Minibinder substitutions against ribonuclease VapC

The target is ribonuclease VapC from Verrucomicrobiota.

Target sequence: MVIDTHVLYWWLDGIPQLSKTARDSIEQASEQGVCLIISAVSLWELAHKEKNGKFSSRQPVADWPKFLRDIPWIKIIDTDADLWLAAAALDWPHRDPADRIIAATALRHGVPVLTKDRVFHESGCPVRAVW

Starting binder sequence: SEALREKYLRGLDEFLRDFLARKRERAKDEAQFRRVERLARRLLRLYRRRLRAEPDKELEKAAFEFEVQMKAIPLKNV

Backbone model:
């Protein structure tokens, strides 16, 4: 599955907002060797907020790829030109570029998005969302 | 300081306790749980030793690394 930016933060920093269902989904990935997919755009979003003083974490976001690479069932997906174009082409009124990249990543991999964000759960969203 | 170091050591112990409680609920049998428990307790011993040796400024990073490494332990063999 692909996790969104909030789920990444909640999971890595151990924040209680992560629901039991979401936590169980992440643990199931580790148990079955199924990749937990993180878009590089989520790292960009958190790093941007951190630079602007609007987000704080236990370790600098710049160091997060180092910690995440040690987890064999996690994959960080870069945002190439084809993925940007796929995100732009989504038949989805929601305009946020980061959310569109996350949705396009999930479509490319044939997996749902793990997210609390209401816009992913509404009928206009082109990908399946779980929470 | 010794007080700060003790706080982090207690934090590792609490994290392990919570981690093992969750794995016990999800393990299908005692053998599966005991394997995870052995791996987790080995990791705890390594990071307790590391926390005792590191300067105060490195304690938060070491505790965070421990928690990430604990998250990486699979319930099933891979």
């Amino acid at each position: 599955m692909v996790i969104d930016t909030h789920v990444l933060y909640w999971w890595l920093d151990g924040i209680p907002q992560l629901s039991k269902t979401a936590r169980d989904s992440i643990e199931q990935a580790s148990e079955q060797g199924v990749c937990l997919i993180i878009s590089a755009v989520s790292l960009w979003e958190l790093a941007h907020k951190e630079k602007n003083g609007k987000f704080s974490s236990r370790q600098p976001v710049a160091d997060w790829p180092k910690f995440l690479r040690d987890i064999p069932w996690i994959k960080i997906i870069d945002t190439d030109a084809d993925l940007w174009l796929a995100a732009a082409a989504l038949d989805w009124p929601h305009r946020d570029p980061a959310d569109r990249i996350i949705a396009a990543t999930a479509l490319r991999h044939g997996v749902p998005v793990l997210t609390k964000d209401r816009v992913f759960h509404e009928s206009g969203c082109p990908v399946r969302a779980v929470w | 300081s010794e007080a700060l170091r003790e706080k982090y050591l207690r934090g590792l112990d609490e994290f392990l306790r919570d981690f093992l409680a969750r794995k016990r609920e999800r393990a299908k049998d005692e053998a599966q749980f005991r394997r995870v428990e052995r791996l987790a307790r080995r990791l705890l011993r390594l990071y307790r030793r590391r926390l005792r040796a590191e300067p105060d400024k490195e304690l938060e990073k070491a505790a965070f690394e421990f928690e990430v490494q604990m998250k990486a332990i699979p319930l099933k063999n891979v």

All structures and outcomes here are computed, and none comes from a binding experiment.

Round 1 gives the binder aspartate in place of Glu60, which forms a salt bridge with target Arg58, and valine in place of Lys71, which rests against target Trp11. Both sit in helix 3. The variant greatly underperforms the starting design in silico. It has no reliable bound structure, though both shorter side chains may fall short of their partners. The starting design remains the running best.

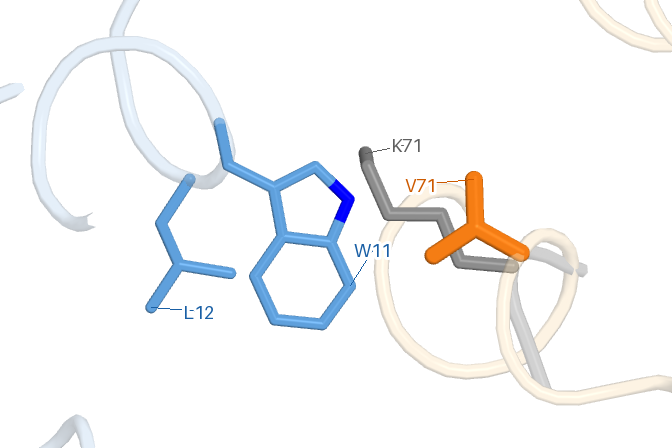
Valine in place of Lys71 near target Trp11 and Leu12, with the old side chain gray, the new one orange and target residues blue. These views use one predicted model apiece and draw its polar contacts as dashes; some don't hold up in repeat predictions, and the text doesn't count them.

Round 2 puts phenylalanine in place of Arg26, methionine in place of Phe64 and arginine in place of Glu65. Arg26, in helix 1, pairs with target Glu27 and Glu31. In helix 3, Phe64 contacts target Leu12, Arg58, Gln59 and Phe67, the last of which Glu65 also touches. The set is predicted to impair binding. Met64 and Arg65 keep the same partners, while Phe26 lies against target Asp24, Glu27 and Gln28. Losing salt bridges on this acidic patch, including one from binder Arg22, probably contributes.

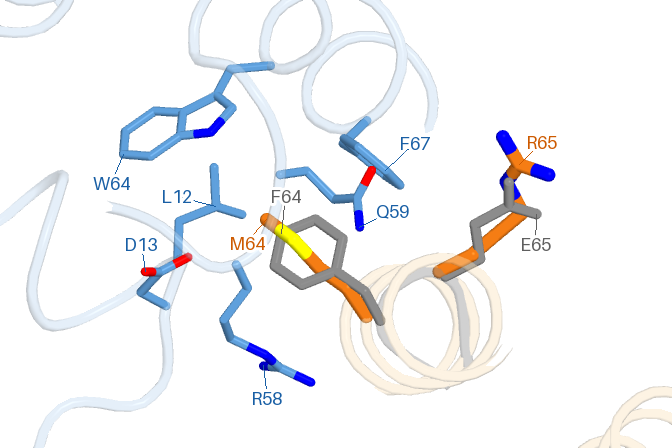
Methionine in place of Phe64 and arginine in place of Glu65, near target Leu12, Arg58 and Phe67.

Round 3 tries alanine in place of Val36, a helix 2 residue with no lasting target contact, and glutamine in place of Val68, which touches target Phe67 and Ile71 from helix 3. This design outperforms the start in silico and becomes the running best. Gln68 contacts target Leu12 and Phe67 and hydrogen-bonds to the Leu12 backbone. Binder Lys71 gains hydrogen bonds with target Trp11 and Trp73, and binder Lys23 pairs with target Glu31. The amide may help by satisfying a backbone group that valine cannot, although neither substitution is tested alone.

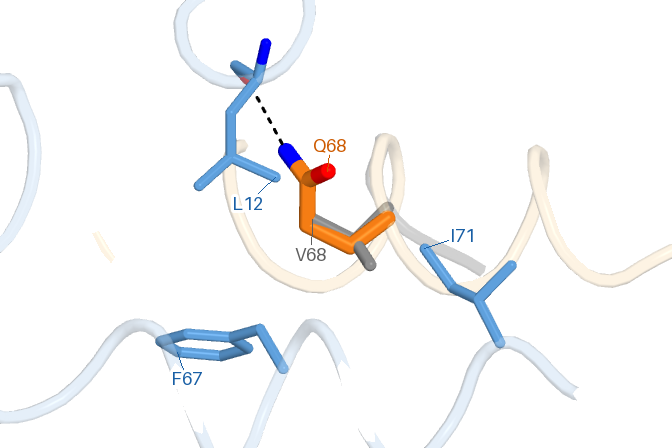
Glutamine in place of Val68, beside target Leu12, Phe67 and Ile71.

Round 4 alters helix 3 with glycine in place of Lys61, which touches target Gln59 near the like-charged Lys66, and valine in place of Ala63, which grazes target Arg58. The pair is predicted to destabilize the complex severely. No dependable binding mode emerges, but both new residues favor helices less than the old ones, which could unsettle this segment.

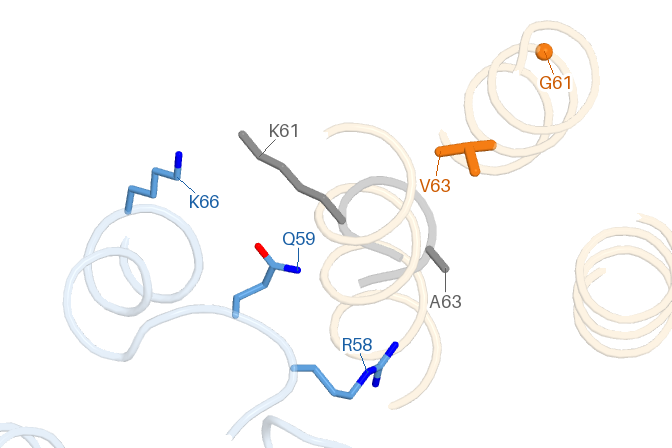
Glycine in place of Lys61 and valine in place of Ala63, overlaid on the earlier pose near target Arg58, Gln59 and Lys66.

Round 5 combines isoleucine in place of Ala63, beside target Arg58, with valine in place of Lys71. That lysine now hydrogen-bonds with target Trp11, Leu12 and Trp73 and leans on Trp11 and Ile71. In silico, the variant falls far below the running best. Its placement is uncertain. Valine cannot reproduce lysine's reach or side-chain hydrogen bonds, and two β-branched residues may strain the helix.

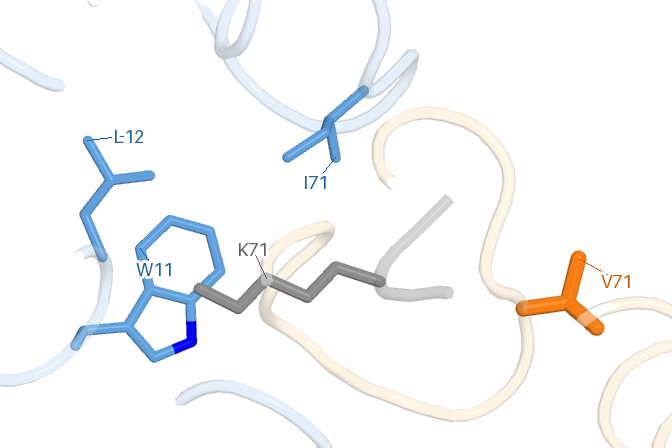
Valine in place of Lys71, overlaid on the earlier pose near target Trp11, Leu12 and Ile71.

Round 6 brings aspartate in place of Glu60, serine in place of Lys61 and tryptophan in place of Phe64. The old residues meet target Arg58, Gln59 and the Leu12/Phe67 patch, respectively. Predicted binding is impaired. Asp60 keeps the salt bridge and Ser61 hydrogen-bonds to target Gln59. The new tryptophan bonds to target Asp13 and reaches the target's own Trp64, but both it and binder Gln68 stop packing against target Leu12. The larger ring may fit this patch less well.

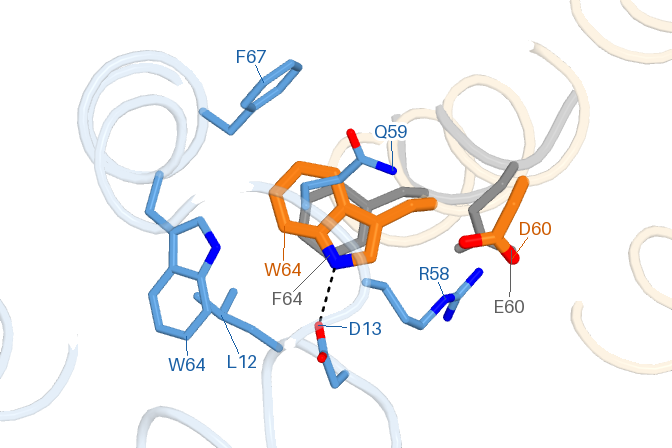
Tryptophan in place of Phe64 and aspartate in place of Glu60, near target Leu12, Asp13, Arg58 and Phe67.

Round 7 has methionine in place of Arg22, which touches target Arg23 and pairs with Glu27 from helix 1, and isoleucine in place of Glu60, the partner of target Arg58. The design underperforms heavily in silico. It cannot be placed reliably, but the removal of two charge pairs is a plausible cause.

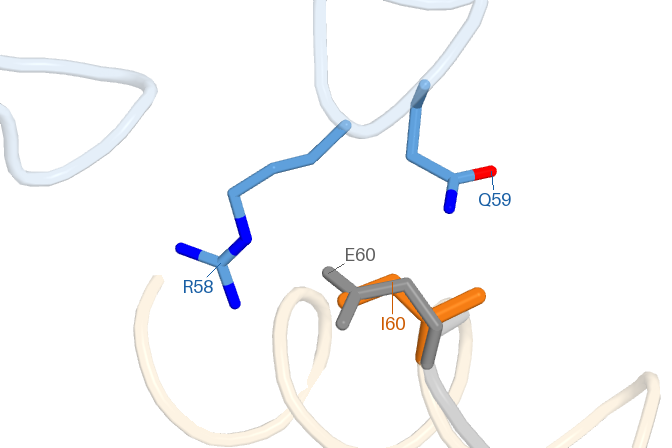
Isoleucine in place of Glu60, overlaid on the earlier pose near target Arg58 and Gln59.

Round 8 introduces histidine in place of Ala63, which skims target Arg58, and threonine in place of Pro74, a residue of the C-terminal loop with no persistent contact. Together they are predicted to improve binding, and both enter the running best. His63 still only skims the arginine, whereas Thr74 settles against target Ser30 and Trp73. The backbone of binder Leu75 now bonds to target Glu31, and binder Arg26 trades its bridge to that glutamate for a bond to the target Asp24 backbone. Removing proline may free the loop to lie along the target.

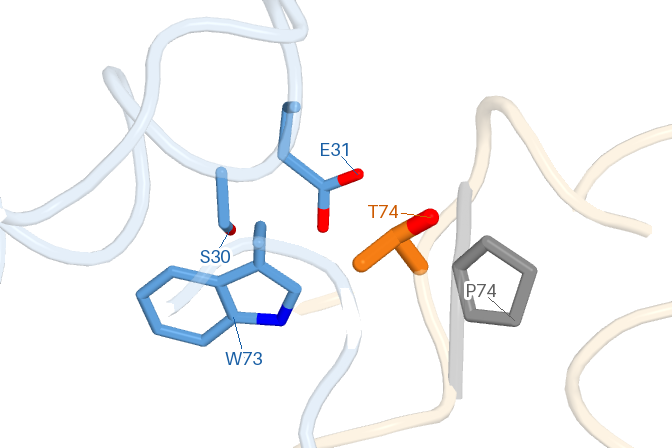
Threonine in place of Pro74, beside target Ser30, Glu31 and Trp73.

Round 9 uses serine in place of Asp29, alanine in place of His63 and arginine in place of Lys76. Asp29 is a loop residue without a steady partner, His63 brushes target Arg58, and Lys76, in the terminal loop, brushes target Glu31, Gln32 and Gly33. Predicted binding is essentially unchanged, so the running best stands. Arg76 sits closer against target Glu31 and Gly33. The result suggests that His63 matters little, unless the substitutions offset one another.

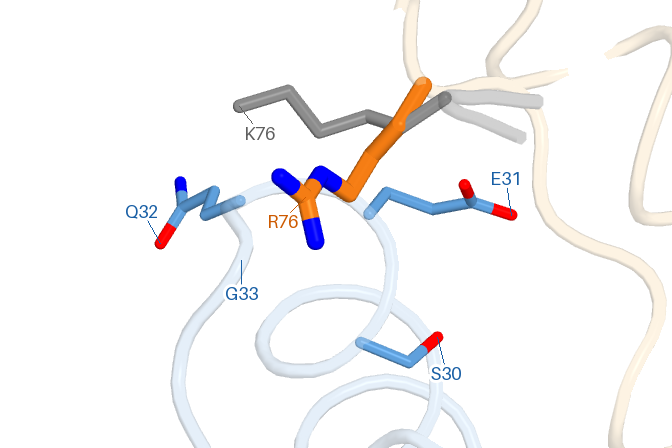
Arginine in place of Lys76, near target Glu31, Gln32 and Gly33.

Round 10 sets methionine in place of Lys23 in helix 1 and isoleucine in place of Leu75. Both old residues engage target Glu31, the lysine by a salt bridge and the leucine by packing and a backbone hydrogen bond. The variant underperforms in silico. Ile75 keeps leucine's contacts, but Met23 hardly reaches the glutamate, and binder Arg26 shifts from target Asp24 toward Glu31. The lost charge may be responsible, though binder Thr74 also leaves target Ser30.

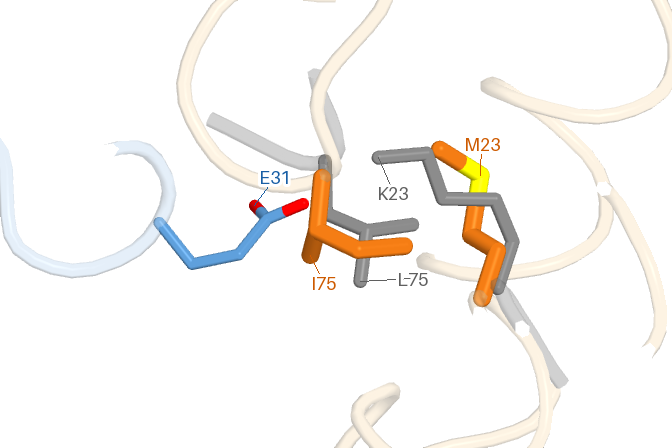
Isoleucine in place of Leu75 and methionine in place of Lys23, around target Glu31.

Round 11 puts alanine in place of both Leu16 (helix 1) and Leu39 (helix 2), neither in steady contact with the target, and arginine in place of Lys76, which lightly touches target Glu31 to Gly33. The combination is predicted to stabilize the complex and becomes the running best. Arg76 lies against all three target residues, which may help anchor the loop. However, the same arginine brings no net gain in round 9, so the contacts do not fully explain this result.

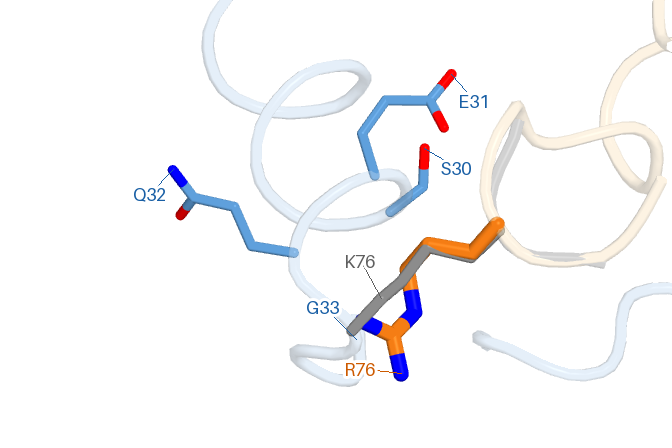
Arginine in place of Lys76, alongside target Ser30 to Gly33.

Round 12 tests arginine in place of Lys71, which bonds with target Trp11 and Trp73, and alanine in place of Leu75, which holds target Glu31. A large loss of binding is predicted. Arg71 preserves lysine's contacts and adds a bond to the target Leu12 backbone. Ala75, however, loses hold of the target, and binder Arg76 parts from target Glu31 and Gln32, suggesting that leucine keeps the loop seated.

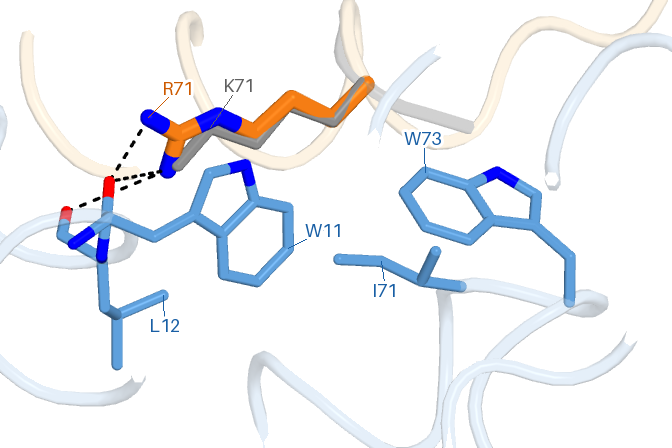
Arginine in place of Lys71, near target Trp11, Leu12, Ile71 and Trp73.

Round 13 pairs arginine in place of Lys61, which rests on target Gln59, with lysine in place of Leu75, next to target Glu31. This is predicted to impair binding sharply. Arg61 gains a hydrogen bond to target Gln59 and a salt bridge with target Asp63, but Lys75 makes no lasting contact and binder Arg76 loses its packing. Position 75 seems to need nonpolar bulk, even beside a glutamate.

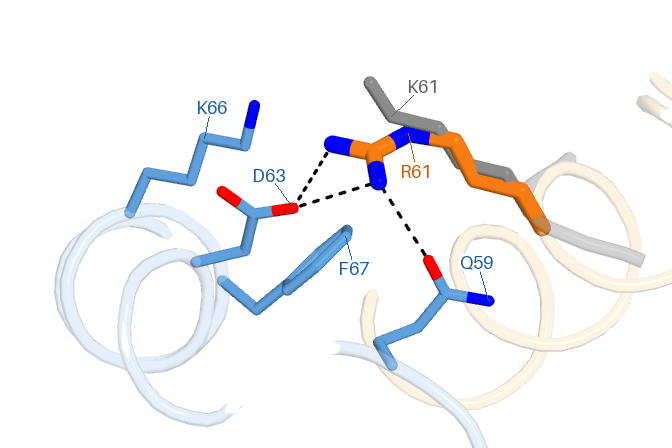
Arginine in place of Lys61, near target Gln59, Asp63 and Lys66.

Round 14 has tyrosine in place of Arg22, the partner of target Glu27, and aspartate in place of Arg76, which covers target Glu31 to Gly33. The variant underperforms by a wide margin in silico. Tyr22 hydrogen-bonds to target Asp24 but cannot form the salt bridge, Asp76 touches only target Glu31, and binder Lys71 loses its bond to target Trp73. Removing two positive charges and adding a negative one probably suits this acidic surface poorly.

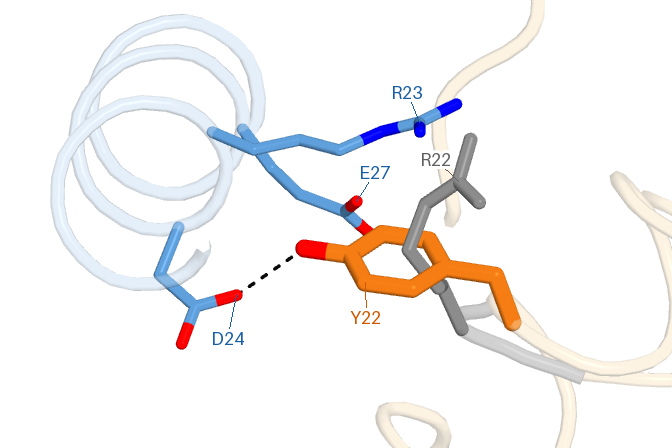
Tyrosine in place of Arg22, beside target Arg23, Asp24 and Glu27.

Round 15 tries methionine in place of Lys71, which engages target Trp11 and Trp73, and proline in place of Thr74, which touches target Ser30. The modelled complex is strongly destabilized, with no trustworthy pose to inspect. Methionine lacks lysine's hydrogen-bonding amine, and proline may restrict the loop again.

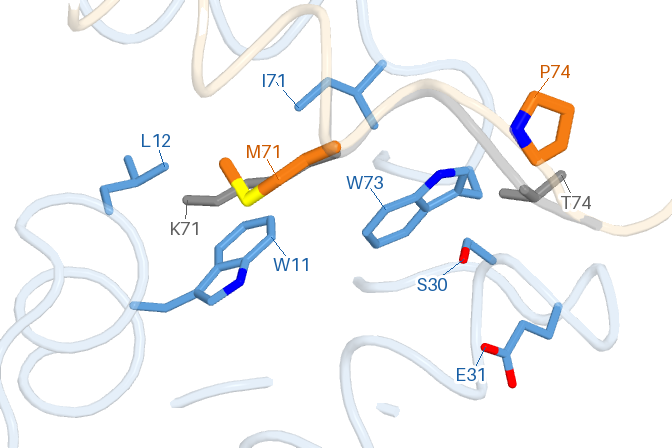
Methionine in place of Lys71 and proline in place of Thr74, near target Trp11, Ser30 and Trp73.

Round 16 brings tyrosine in place of His63, arginine in place of Thr74 and asparagine in place of Arg76. The old residues graze target Arg58, touch Ser30 and cover Glu31 to Gly33, respectively. In silico, the design greatly underperforms the running best. Its bound position is unresolved, so contacts cannot explain the loss.

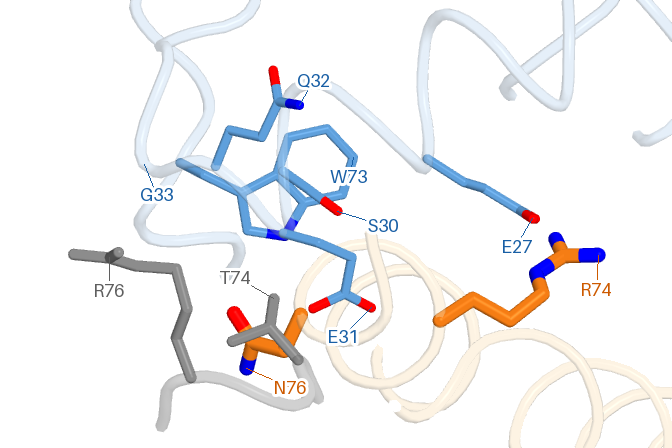
Asparagine in place of Arg76 and arginine in place of Thr74, overlaid on the earlier pose near target Ser30, Glu31 and Trp73.

The best design overall comes from round 11 and far outperforms the start in silico. It carries Ala16, Ala36, Ala39, His63, Gln68, Thr74 and Arg76.

Final binder sequence: SEALREKYLRGLDEFARDFLARKRERAKDEAQFRRAERAARRLLRLYRRRLRAEPDKELEKAHFEFEQQMKAITLRNV

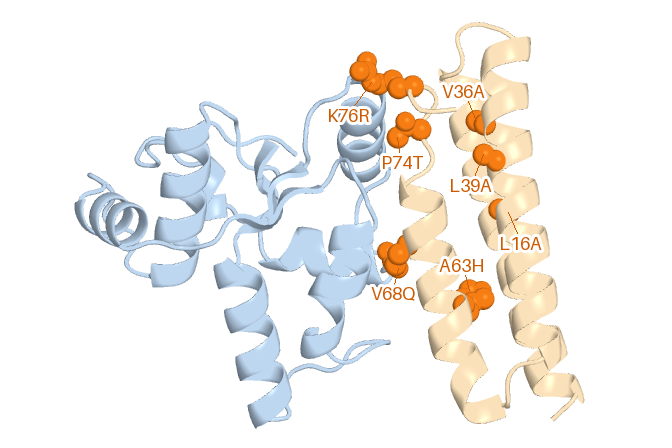
The final complex, with the target pale blue, the binder pale orange and side chains that differ from the start as orange spheres.

Since every round combines substitutions, preferences at single positions are inferred. In binder helix 1, the predictions favor positive side chains at 22, 23 and 26, facing target Asp24, Glu27 and Glu31. In helix 3, they favor phenylalanine at 64 and glutamine at 68 against target Leu12 and Phe67, a long hydrogen-bond donor such as lysine at 71 beside target Trp11, and acidic residues at 60 and 67 near target Arg58. In the terminal loop, they favor threonine at 74, a bulky nonpolar residue such as leucine at 75, and arginine or lysine at 76, along target Ser30 to Gly33. They disfavor neutralizing the basic face of helix 1, adding glycine or β-branched residues to helix 3, and placing proline at 74, a small or charged residue at 75, or an acid at 76.